# Designing a minibinder against ribosomal protein uL23

The site on large ribosomal subunit protein uL23 from Methanosarcinales poses a mixed chemical problem. Nonpolar methionine, leucine and proline side chains lie among charged residues and exposed backbone groups, so a binder has to cover greasy surface without stranding polar atoms that would otherwise bond to water.

Target sequence: MMSVEYPFITEKAMLHMEDSKLQVIVDSRANKQQIKRDVEELYGFKVTSVRTMTTMKGQKKAIITFEKSEAAHEIATRLGLA

Starting sequence of the 87-residue minibinder: PSEAQMRRKLRIFKRELPGNVRIKLRGFGAPERVVERYARRARRVARESRNMREYERALKRLNKASNRYLRRWAREHGLSTSILAPD

This is the structural model for those sequences.
């Protein structure tokens, strides 16, 4: 099952896309390795780091760092965010 | 990537597009009537695109239009446009 549910984007997060990081809401049962694999498959860029946390609403959020500096911005463009 | 994986990717991108367009325009403080105008166009892109190629082409046109508006809006309000994709 795909662990990535949707991008988690705040207005301020849009200003920091240049750090090659993307935030996504993921299935609460997903581990970091599954999230990395699914993000790489979904967006097509190699991931170097995954951090996870729980939001105020009880959702699992992941912060994804990509190997290529341009990856987060290219993904954001494909998603209509940039 | 398999045919099934490509269709799954397209379905996810189409589902998220209208909300993402709202986030982009609201992030610049655009008026709600303009936010919804571009969100409606995004819904049309999602509905009418049958494959990734059609989606990317239609999205490129949508982004070009909305980014042209946002560059004018940003200039009028002293906002940076560095986050917007180049033309």
């Amino acid at each position: 099952m795909m662990s990535v549910e949707y991008p988690f984007i705040t207005e301020k997060a849009m200003l920091h896309m240049e750090d090659s990081k993307l935030q996504v809401i993921v299935d609460s049962r997903a581990n970091k390795q599954q999230i990395k694999r699914d993000v790489e498959e979904l967006y097509g860029f190699k991931v170097t780091s995954v951090r996870t946390m729980t939001t105020m609403k009880g959702q699992k959020k992941a912060i994804i760092t990509f190997e290529k500096s341009e990856a987060a911005h290219e993904i954001a463009t494909r998603l209509g965010l940039a | 990537p398999s045919e099934a994986q490509m269709r799954r990717k397209l379905r996810i991108f189409k589902r998220e597009l209208p909300g993402n367009v709202r986030i982009k325009l609201r992030g610049f403080g655009a008026p709600e009537r303009v936010v919804e105008r571009y969100a409606r166009r995004a819904r049309r892109v999602a509905r009418e695109s049958r494959n990734m190629r059609e989606y990317e082409r239609a999205l490129k046109r949508l982004n070009k239009a909305s980014n042209r508006y946002l560059r004018r809006w940003a200039r009028e309000h002293g906002l940076s446009t560095s986050i917007l994709a180049p033309d």

In the starting design, helix 1 of the binder runs across target residues including Pro7, Leu42, Tyr43 and Leu81. Helix 3 meets target Thr77 and Arg78, and a loop near the binder's C-terminus reaches target Met14 and His73.

All structures and binding outcomes here are computed, and none is measured. Each candidate is made from, and compared with, the best design so far, called the reference.

## 1. L59F

Given L59F, the model expects greatly diminished binding. In the reference, Leu59 on binder helix 3 rests against target Arg78, whereas the phenylalanine variant cannot be placed reliably on the target. A rigid ring may fit poorly where leucine sits. The starting design remains the reference.

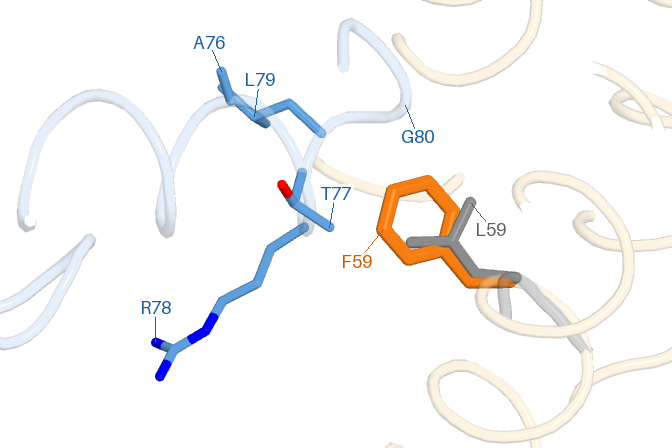
L59F, overlaid on the earlier design's pose, with the old side chain in gray, the new one in orange and target residues Ala76 to Gly80 in blue. These views use one predicted model apiece and draw its polar contacts as dashes; the description keeps to bonds found in a majority of the models.

## 2. K24R

K24R is predicted to weaken binding severely. Binder Lys24 lies against target Leu81 and Ala82, and with arginine no dependable complex emerges. Both residues are positive, which points to shape or bulk as the likely difficulty. Lysine stays.

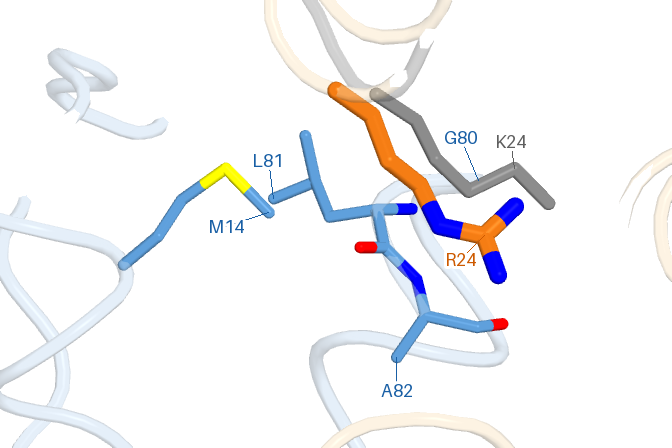
K24R beside target Met14, Gly80, Leu81 and Ala82.

## 3. A85T

By the model's reckoning, the A85T variant is a stronger binder than the reference. Ala85, in the binder's loop, only grazes target His73, Thr77 and Ala82. Threonine packs against Thr77 and hydrogen-bonds to it, and it also bonds to the backbone of Ala82, including a link between the two main chains. Its hydroxyl and methyl groups plausibly suit this partly polar patch and help secure the loop. A85T is carried forward.

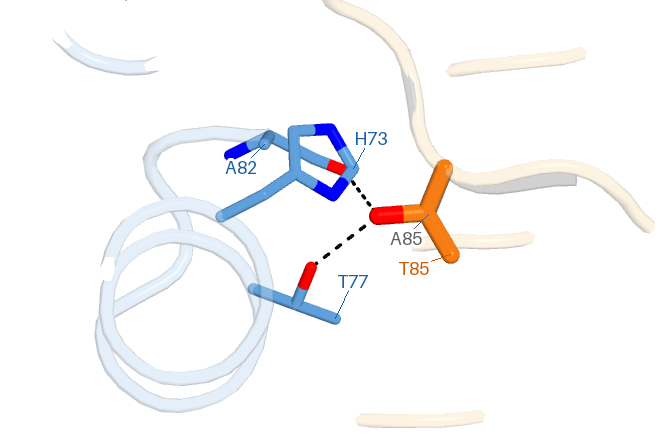
A85T with target His73, Thr77 and Ala82.

## 4. E16D

Once E16D is in the sequence, predicted affinity is higher. Glu16 on binder helix 1 leans on target Tyr6, while the shorter aspartate only skims target Glu5 and Pro7. The contacts do not explain the gain, though a shorter acid might cost less to immobilize or desolvate. The reference now carries A85T+E16D.

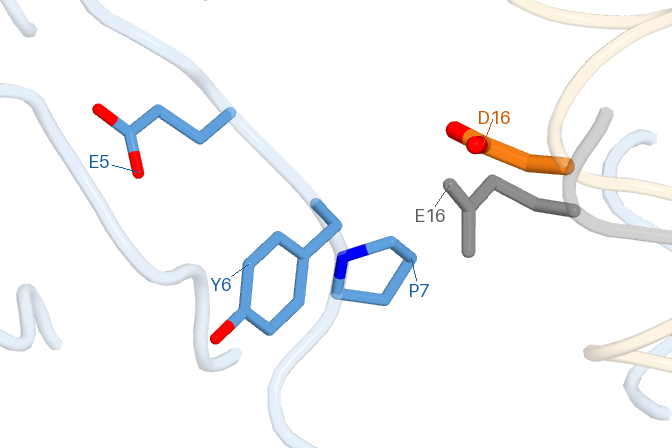
E16D next to target Glu5, Tyr6 and Pro7.

## 5. T85N

With T85N, the model expects diminished binding. Binder Asn85 hydrogen-bonds to target His73, Thr77 and the Ala82 backbone, but lacks threonine's packing on Thr77 and its main-chain link to Ala82. Binder Phe13 also loses contact with target Leu42. The added bond to His73 apparently does not repay these losses, and the reference is unchanged.

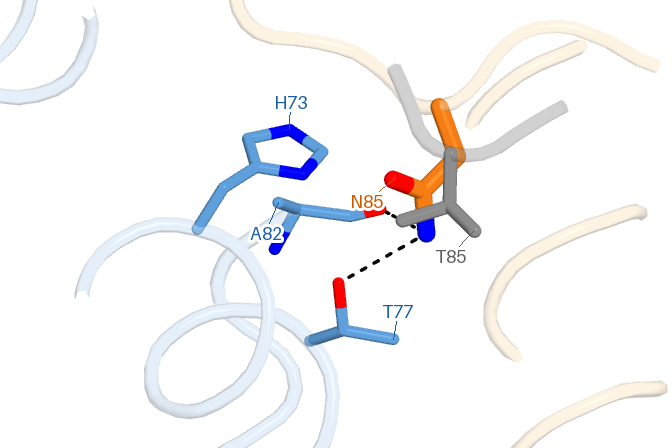
T85N among target His73, Thr77 and Ala82.

## 6. L17F

L17F weakens modelled binding. Binder Leu17 scarcely reaches target Leu79 and Gly80, and phenylalanine settles onto Gly80. Nearby, binder Asn20 gains packing on target Leu79, while binder Phe13 parts from target Leu42. The ring may nudge helix 1 into a less favorable position. The change is dropped.

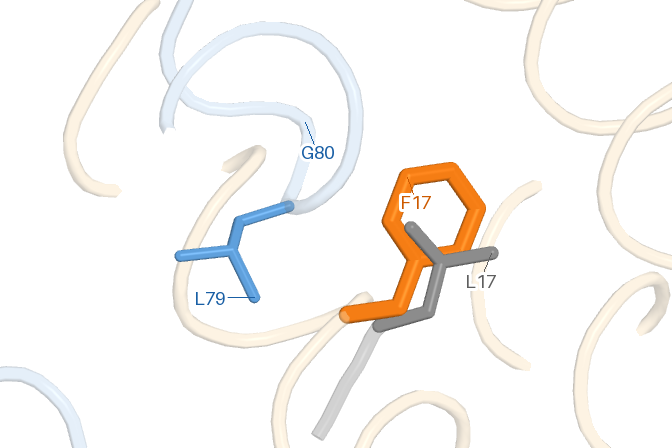
L17F near target Leu79 and Gly80.

## 7. V21Q

The model rates the V21Q variant about as good a binder as the reference. Binder Val21 makes only glancing contact with target Gly80, and glutamine hydrogen-bonds to that residue's backbone. However, binder Tyr55 loses its bond to the backbone of target Arg78, so the two effects may cancel. Valine is retained.

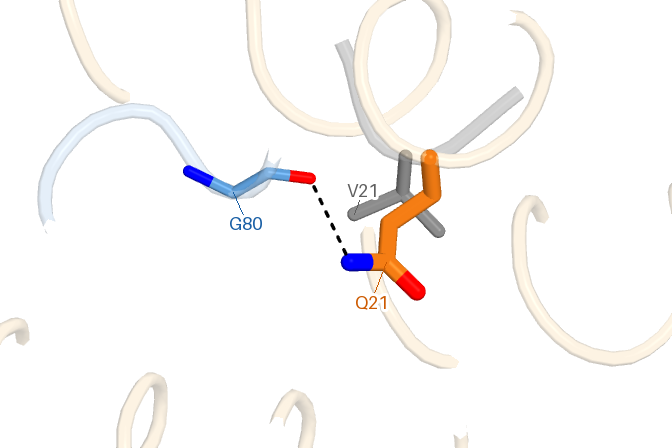
V21Q beside target Gly80.

## 8. L59K

With L59K in the sequence, computed affinity is far lower. Binder Leu59 packs against target Arg78, and the lysine variant has no trustworthy bound arrangement. Repulsion between two positive side chains is a reasonable suspicion, but neutral phenylalanine also fares badly, suggesting a need for leucine's shape as well as its nonpolar character. Leucine stays.

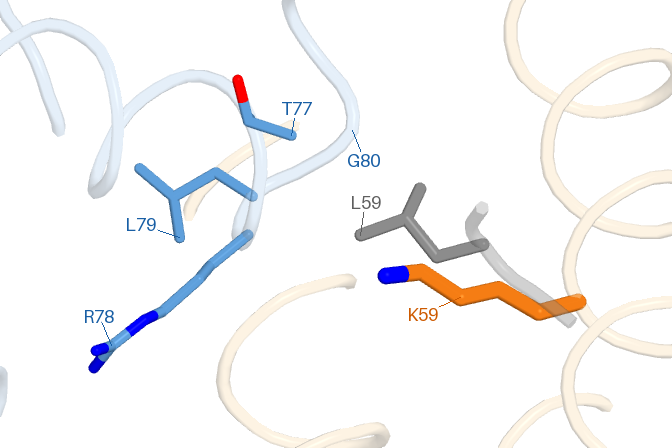
L59K with target Thr77, Arg78, Leu79 and Gly80.

## 9. L84H

Given L84H, the model anticipates much poorer binding. Binder Leu84 only brushes target His73 and Ala82, yet the histidine variant yields no reliable complex. Such slight contacts do not account for the loss, and leucine may instead help organize the binder's own loop. The change is discarded.

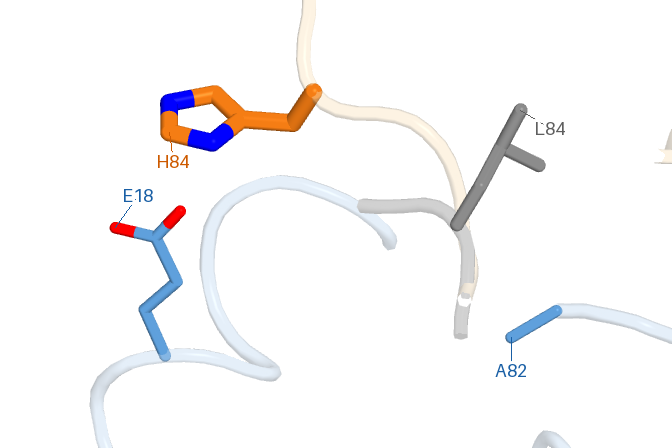
L84H, overlaid on the earlier design's pose, with target Glu18 and Ala82.

## 10. Q5H

Q5H has essentially no effect on predicted binding. Binder Gln5 hydrogen-bonds to target Glu41, and histidine packs against the same residue instead. That bond, near the start of helix 1, therefore seems replaceable. The reference keeps glutamine.

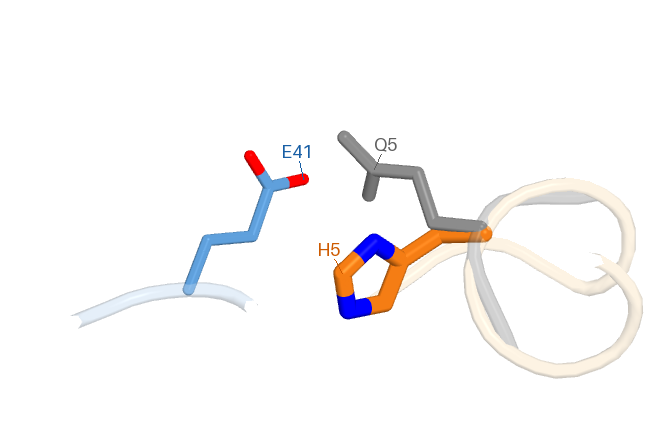
Q5H next to target Glu41.

## 11. I23A+G27S+I83F+T85N

By the model's estimate, the I23A+G27S+I83F+T85N variant is a far stronger binder than the reference. In the binder's loop, Ile83 lies on target Met14 and Met17. Phe83 keeps those contacts and the main-chain hydrogen bond to target His73, and extends its packing to target His73, Ala76 and Ala82. Flexible methionines generally accommodate an aromatic ring well. Binder Asn85 retains threonine's hydrogen bonds to target Thr77 and Ala82, with its packing shifting from the former to the latter.

On binder helix 1, Ala23 keeps isoleucine's contact with target Ile9 but not with Leu81. Binder Ser27 lightly touches target Glu11 and Met14, where glycine has no steady contact. Elsewhere, binder Lys9 gains a bond to the backbone of target Glu41, and binder Asp16 packs on target Pro7. Target Ala82 gains contact with binder Asn63 and loses it with binder Lys24.

The broader packing of Phe83 is an attractive explanation, but no single change can be credited, and T85N alone is unfavorable in candidate 5. All four changes enter the reference.

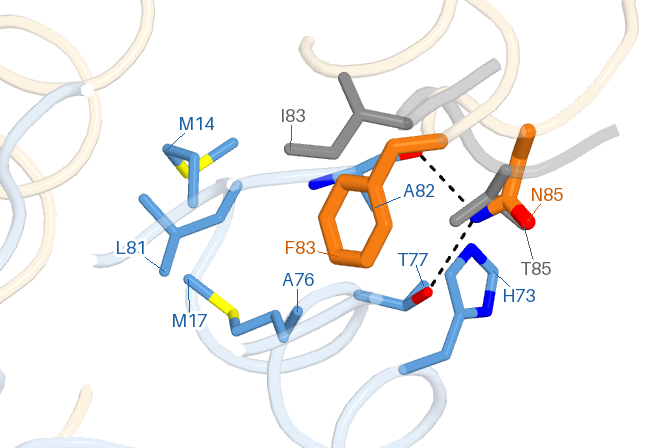
I83F+T85N with target Met14, Met17, His73, Ala76, Thr77, Leu81 and Ala82.

## 12. D16W

Once D16W is introduced, expected affinity is lower. Binder Asp16 rests on target Pro7, whereas tryptophan spreads over target Val4, Glu5, Tyr6, Pro7, Leu42 and Leu79 and bonds to the Glu5 backbone. Meanwhile, binder Ile12 loses target Leu42, and binder Arg15 loses its own bond to that backbone. The large ring seems to displace its neighbors, consistent with the earlier preference for aspartate over glutamate. Aspartate stays.

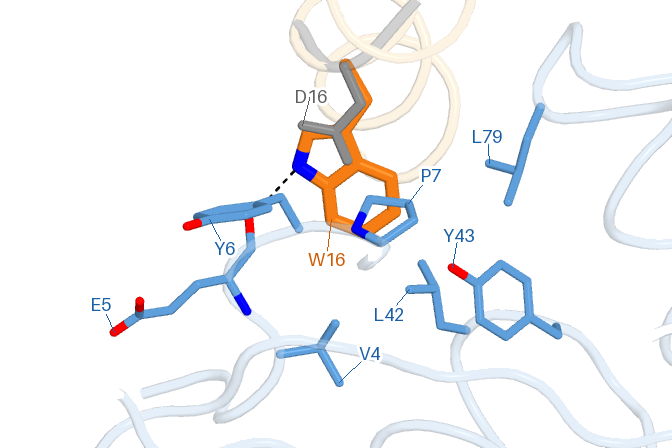
D16W with target Val4 to Pro7, Leu42, Tyr43 and Leu79.

## 13. F13I

Given F13I, the model expects sharply reduced binding. Binder Phe13 spans target Tyr43 and Leu79, but isoleucine reaches only Leu79. Binder Asp16 and Asn63 also lose their packing on target Pro7 and Ala82, respectively, although binder Lys24 regains Ala82. The aromatic ring probably supplies the reach and flat surface needed to engage Tyr43. Phenylalanine is kept.

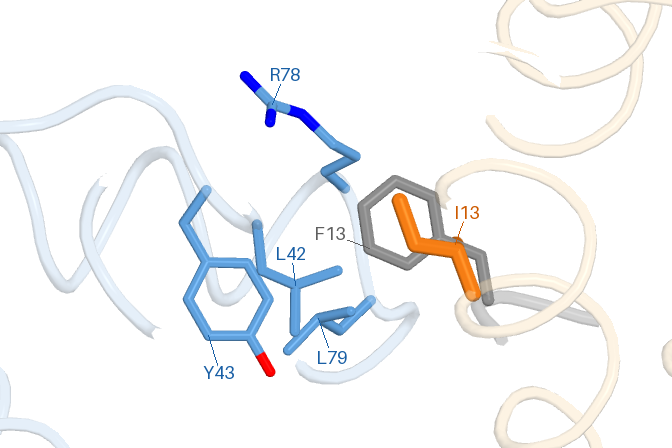
F13I among target Leu42, Tyr43, Arg78 and Leu79.

## 14. N20H

N20H greatly weakens predicted binding. Like binder Asn20, histidine bonds to the backbone of target Leu79 and contacts Leu81, and it adds packing on target Pro7 and Leu79. Binder Ser82 also gains a bond to target Glu18. Against this, binder Ile12, Arg15 and Asp16 lose their respective contacts with target Leu42, Glu5 and Pro7. As with D16W, extra bulk appears to unseat part of helix 1. The change is rejected.

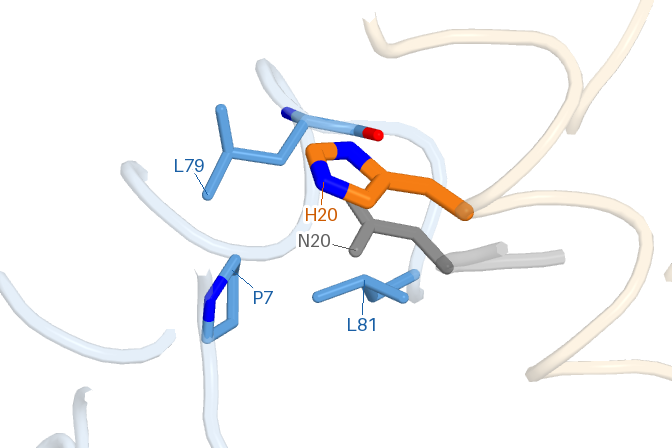
N20H beside target Pro7, Leu79 and Leu81.

## 15. N85A

By the model's reckoning, the N85A variant is a weaker binder than the reference. Binder Asn85 hydrogen-bonds to target Thr77 and Ala82, which alanine hardly reaches. Binder Lys9, Asp16 and Asn63 lose contacts too, while binder Lys24 and Ser82 gain them. Together with A85T, this result suggests that a small hydrogen-bonding side chain holds the loop better than alanine does. Asparagine remains.

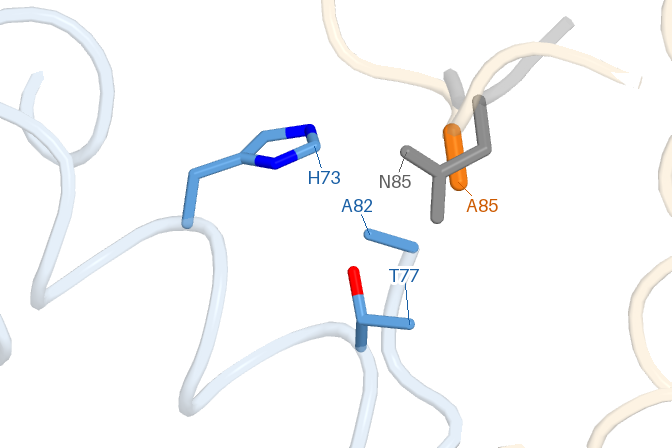
N85A with target His73, Thr77 and Ala82.

## 16. R15K

With R15K in place, computed affinity is about the same. Lysine preserves the hydrogen bond from binder Arg15 to the backbone of target Glu5, and binder Asp16 picks up contact with target Tyr6. Either long, positive donor appears adequate here. The reference keeps arginine.

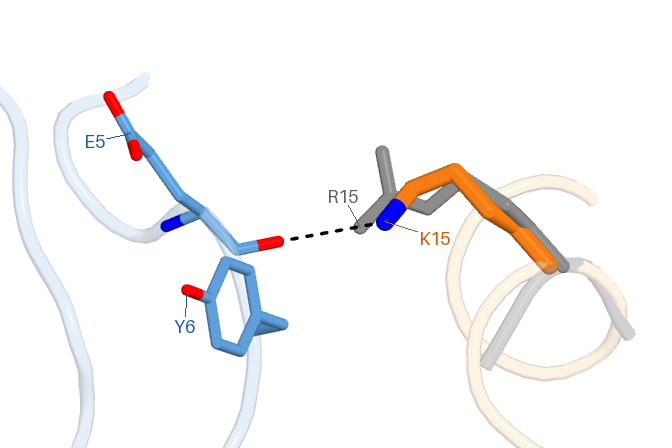
R15K near target Glu5 and Tyr6.

## 17. Q5R+L17F+N20F+F83V

Given Q5R+L17F+N20F+F83V, the model expects far weaker binding. In the reference, binder Gln5 and Leu17 are marginal to the interface, binder Asn20 bonds to the backbone of target Leu79, and binder Phe83 covers the patch around target Met14 and Met17. The variant cannot be positioned with confidence. N20F removes a polar side chain, F83V shrinks a packing surface and L17F is unfavorable alone in candidate 6, but their shares cannot be separated. None of the changes is kept.

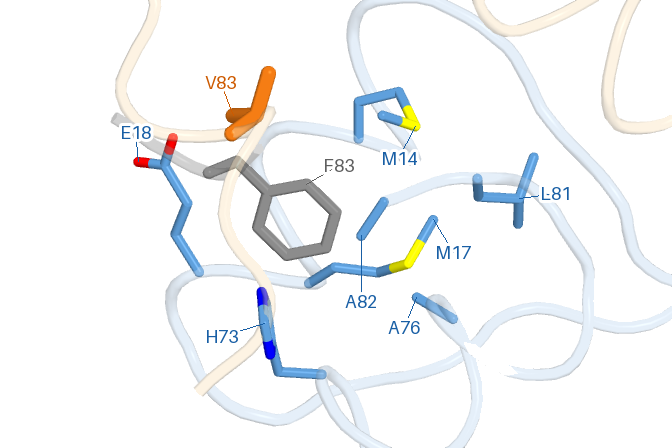
F83V, overlaid on the earlier design's pose, with target residues including Met14, Met17, His73 and Ala76.

## 18. I12M+K24L+S27K+N85H

I12M+K24L+S27K+N85H severely weakens modelled binding. In the reference, binder Ile12 and Lys24 lie against target Leu42 and Leu81, respectively, binder Ser27 skims target Glu11 and Met14, and binder Asn85 bonds to target Thr77 and Ala82. No credible complex is obtained for the variant. Disturbing helix 1 and the loop together may be responsible, though no individual cause is isolated. The reference stands.

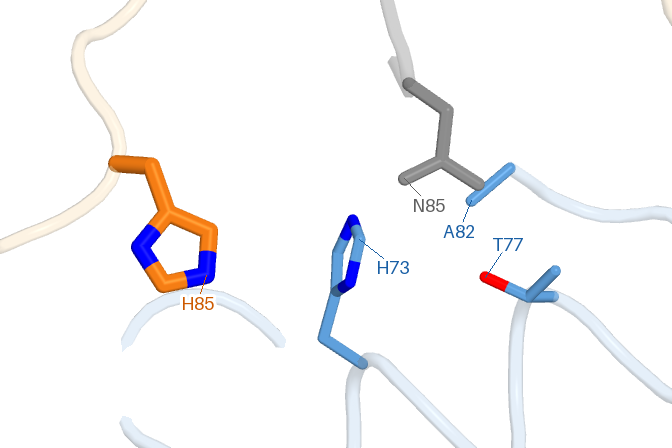
N85H, overlaid on the earlier design's pose, with target His73, Thr77 and Ala82.

## What the target asks of a binder

The best design is candidate 11, which carries E16D+I23A+G27S+I83F+A85N relative to the starting design and is predicted to bind far better.

Final sequence: PSEAQMRRKLRIFKRDLPGNVRAKLRSFGAPERVVERYARRARRVARESRNMREYERALKRLNKASNRYLRRWAREHGLSTSFLNPD

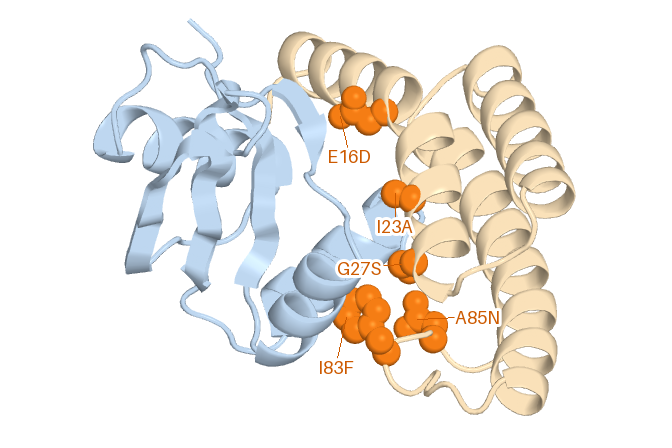
The final complex, with the target in pale blue, the binder in pale orange and side chains that differ from the start as orange spheres.

On binder helix 1, the predictions favor phenylalanine at position 13 to span target Tyr43 and Leu79, asparagine at 20 to bond to the target backbone, and lysine at 24 against target Leu81. A short aspartate is preferred at binder position 16, while 15 accepts arginine or lysine. On helix 3, they favor leucine at 59 against target Arg78, with binder Tyr55, Asn63 and Asn67 supplying hydrogen bonds to the target backbone, although these three are untested.

In the binder's loop, the favored arrangement has phenylalanine at 83 over the target's methionines, leucine at 84, and threonine or asparagine at 85 to bond with target Thr77 and Ala82. Support for binder Phe83, Ala23 and Ser27 comes only from their combination with Asn85.

The predictions disfavor bulkier rings at binder positions 16, 17 and 20, isoleucine at 13, arginine at 24, phenylalanine or lysine at 59, histidine at 84 and alanine at 85. Overall, they favor side chains that fit while leaving their neighbors' contacts intact, since extra contact at one position often comes with losses elsewhere on the helix.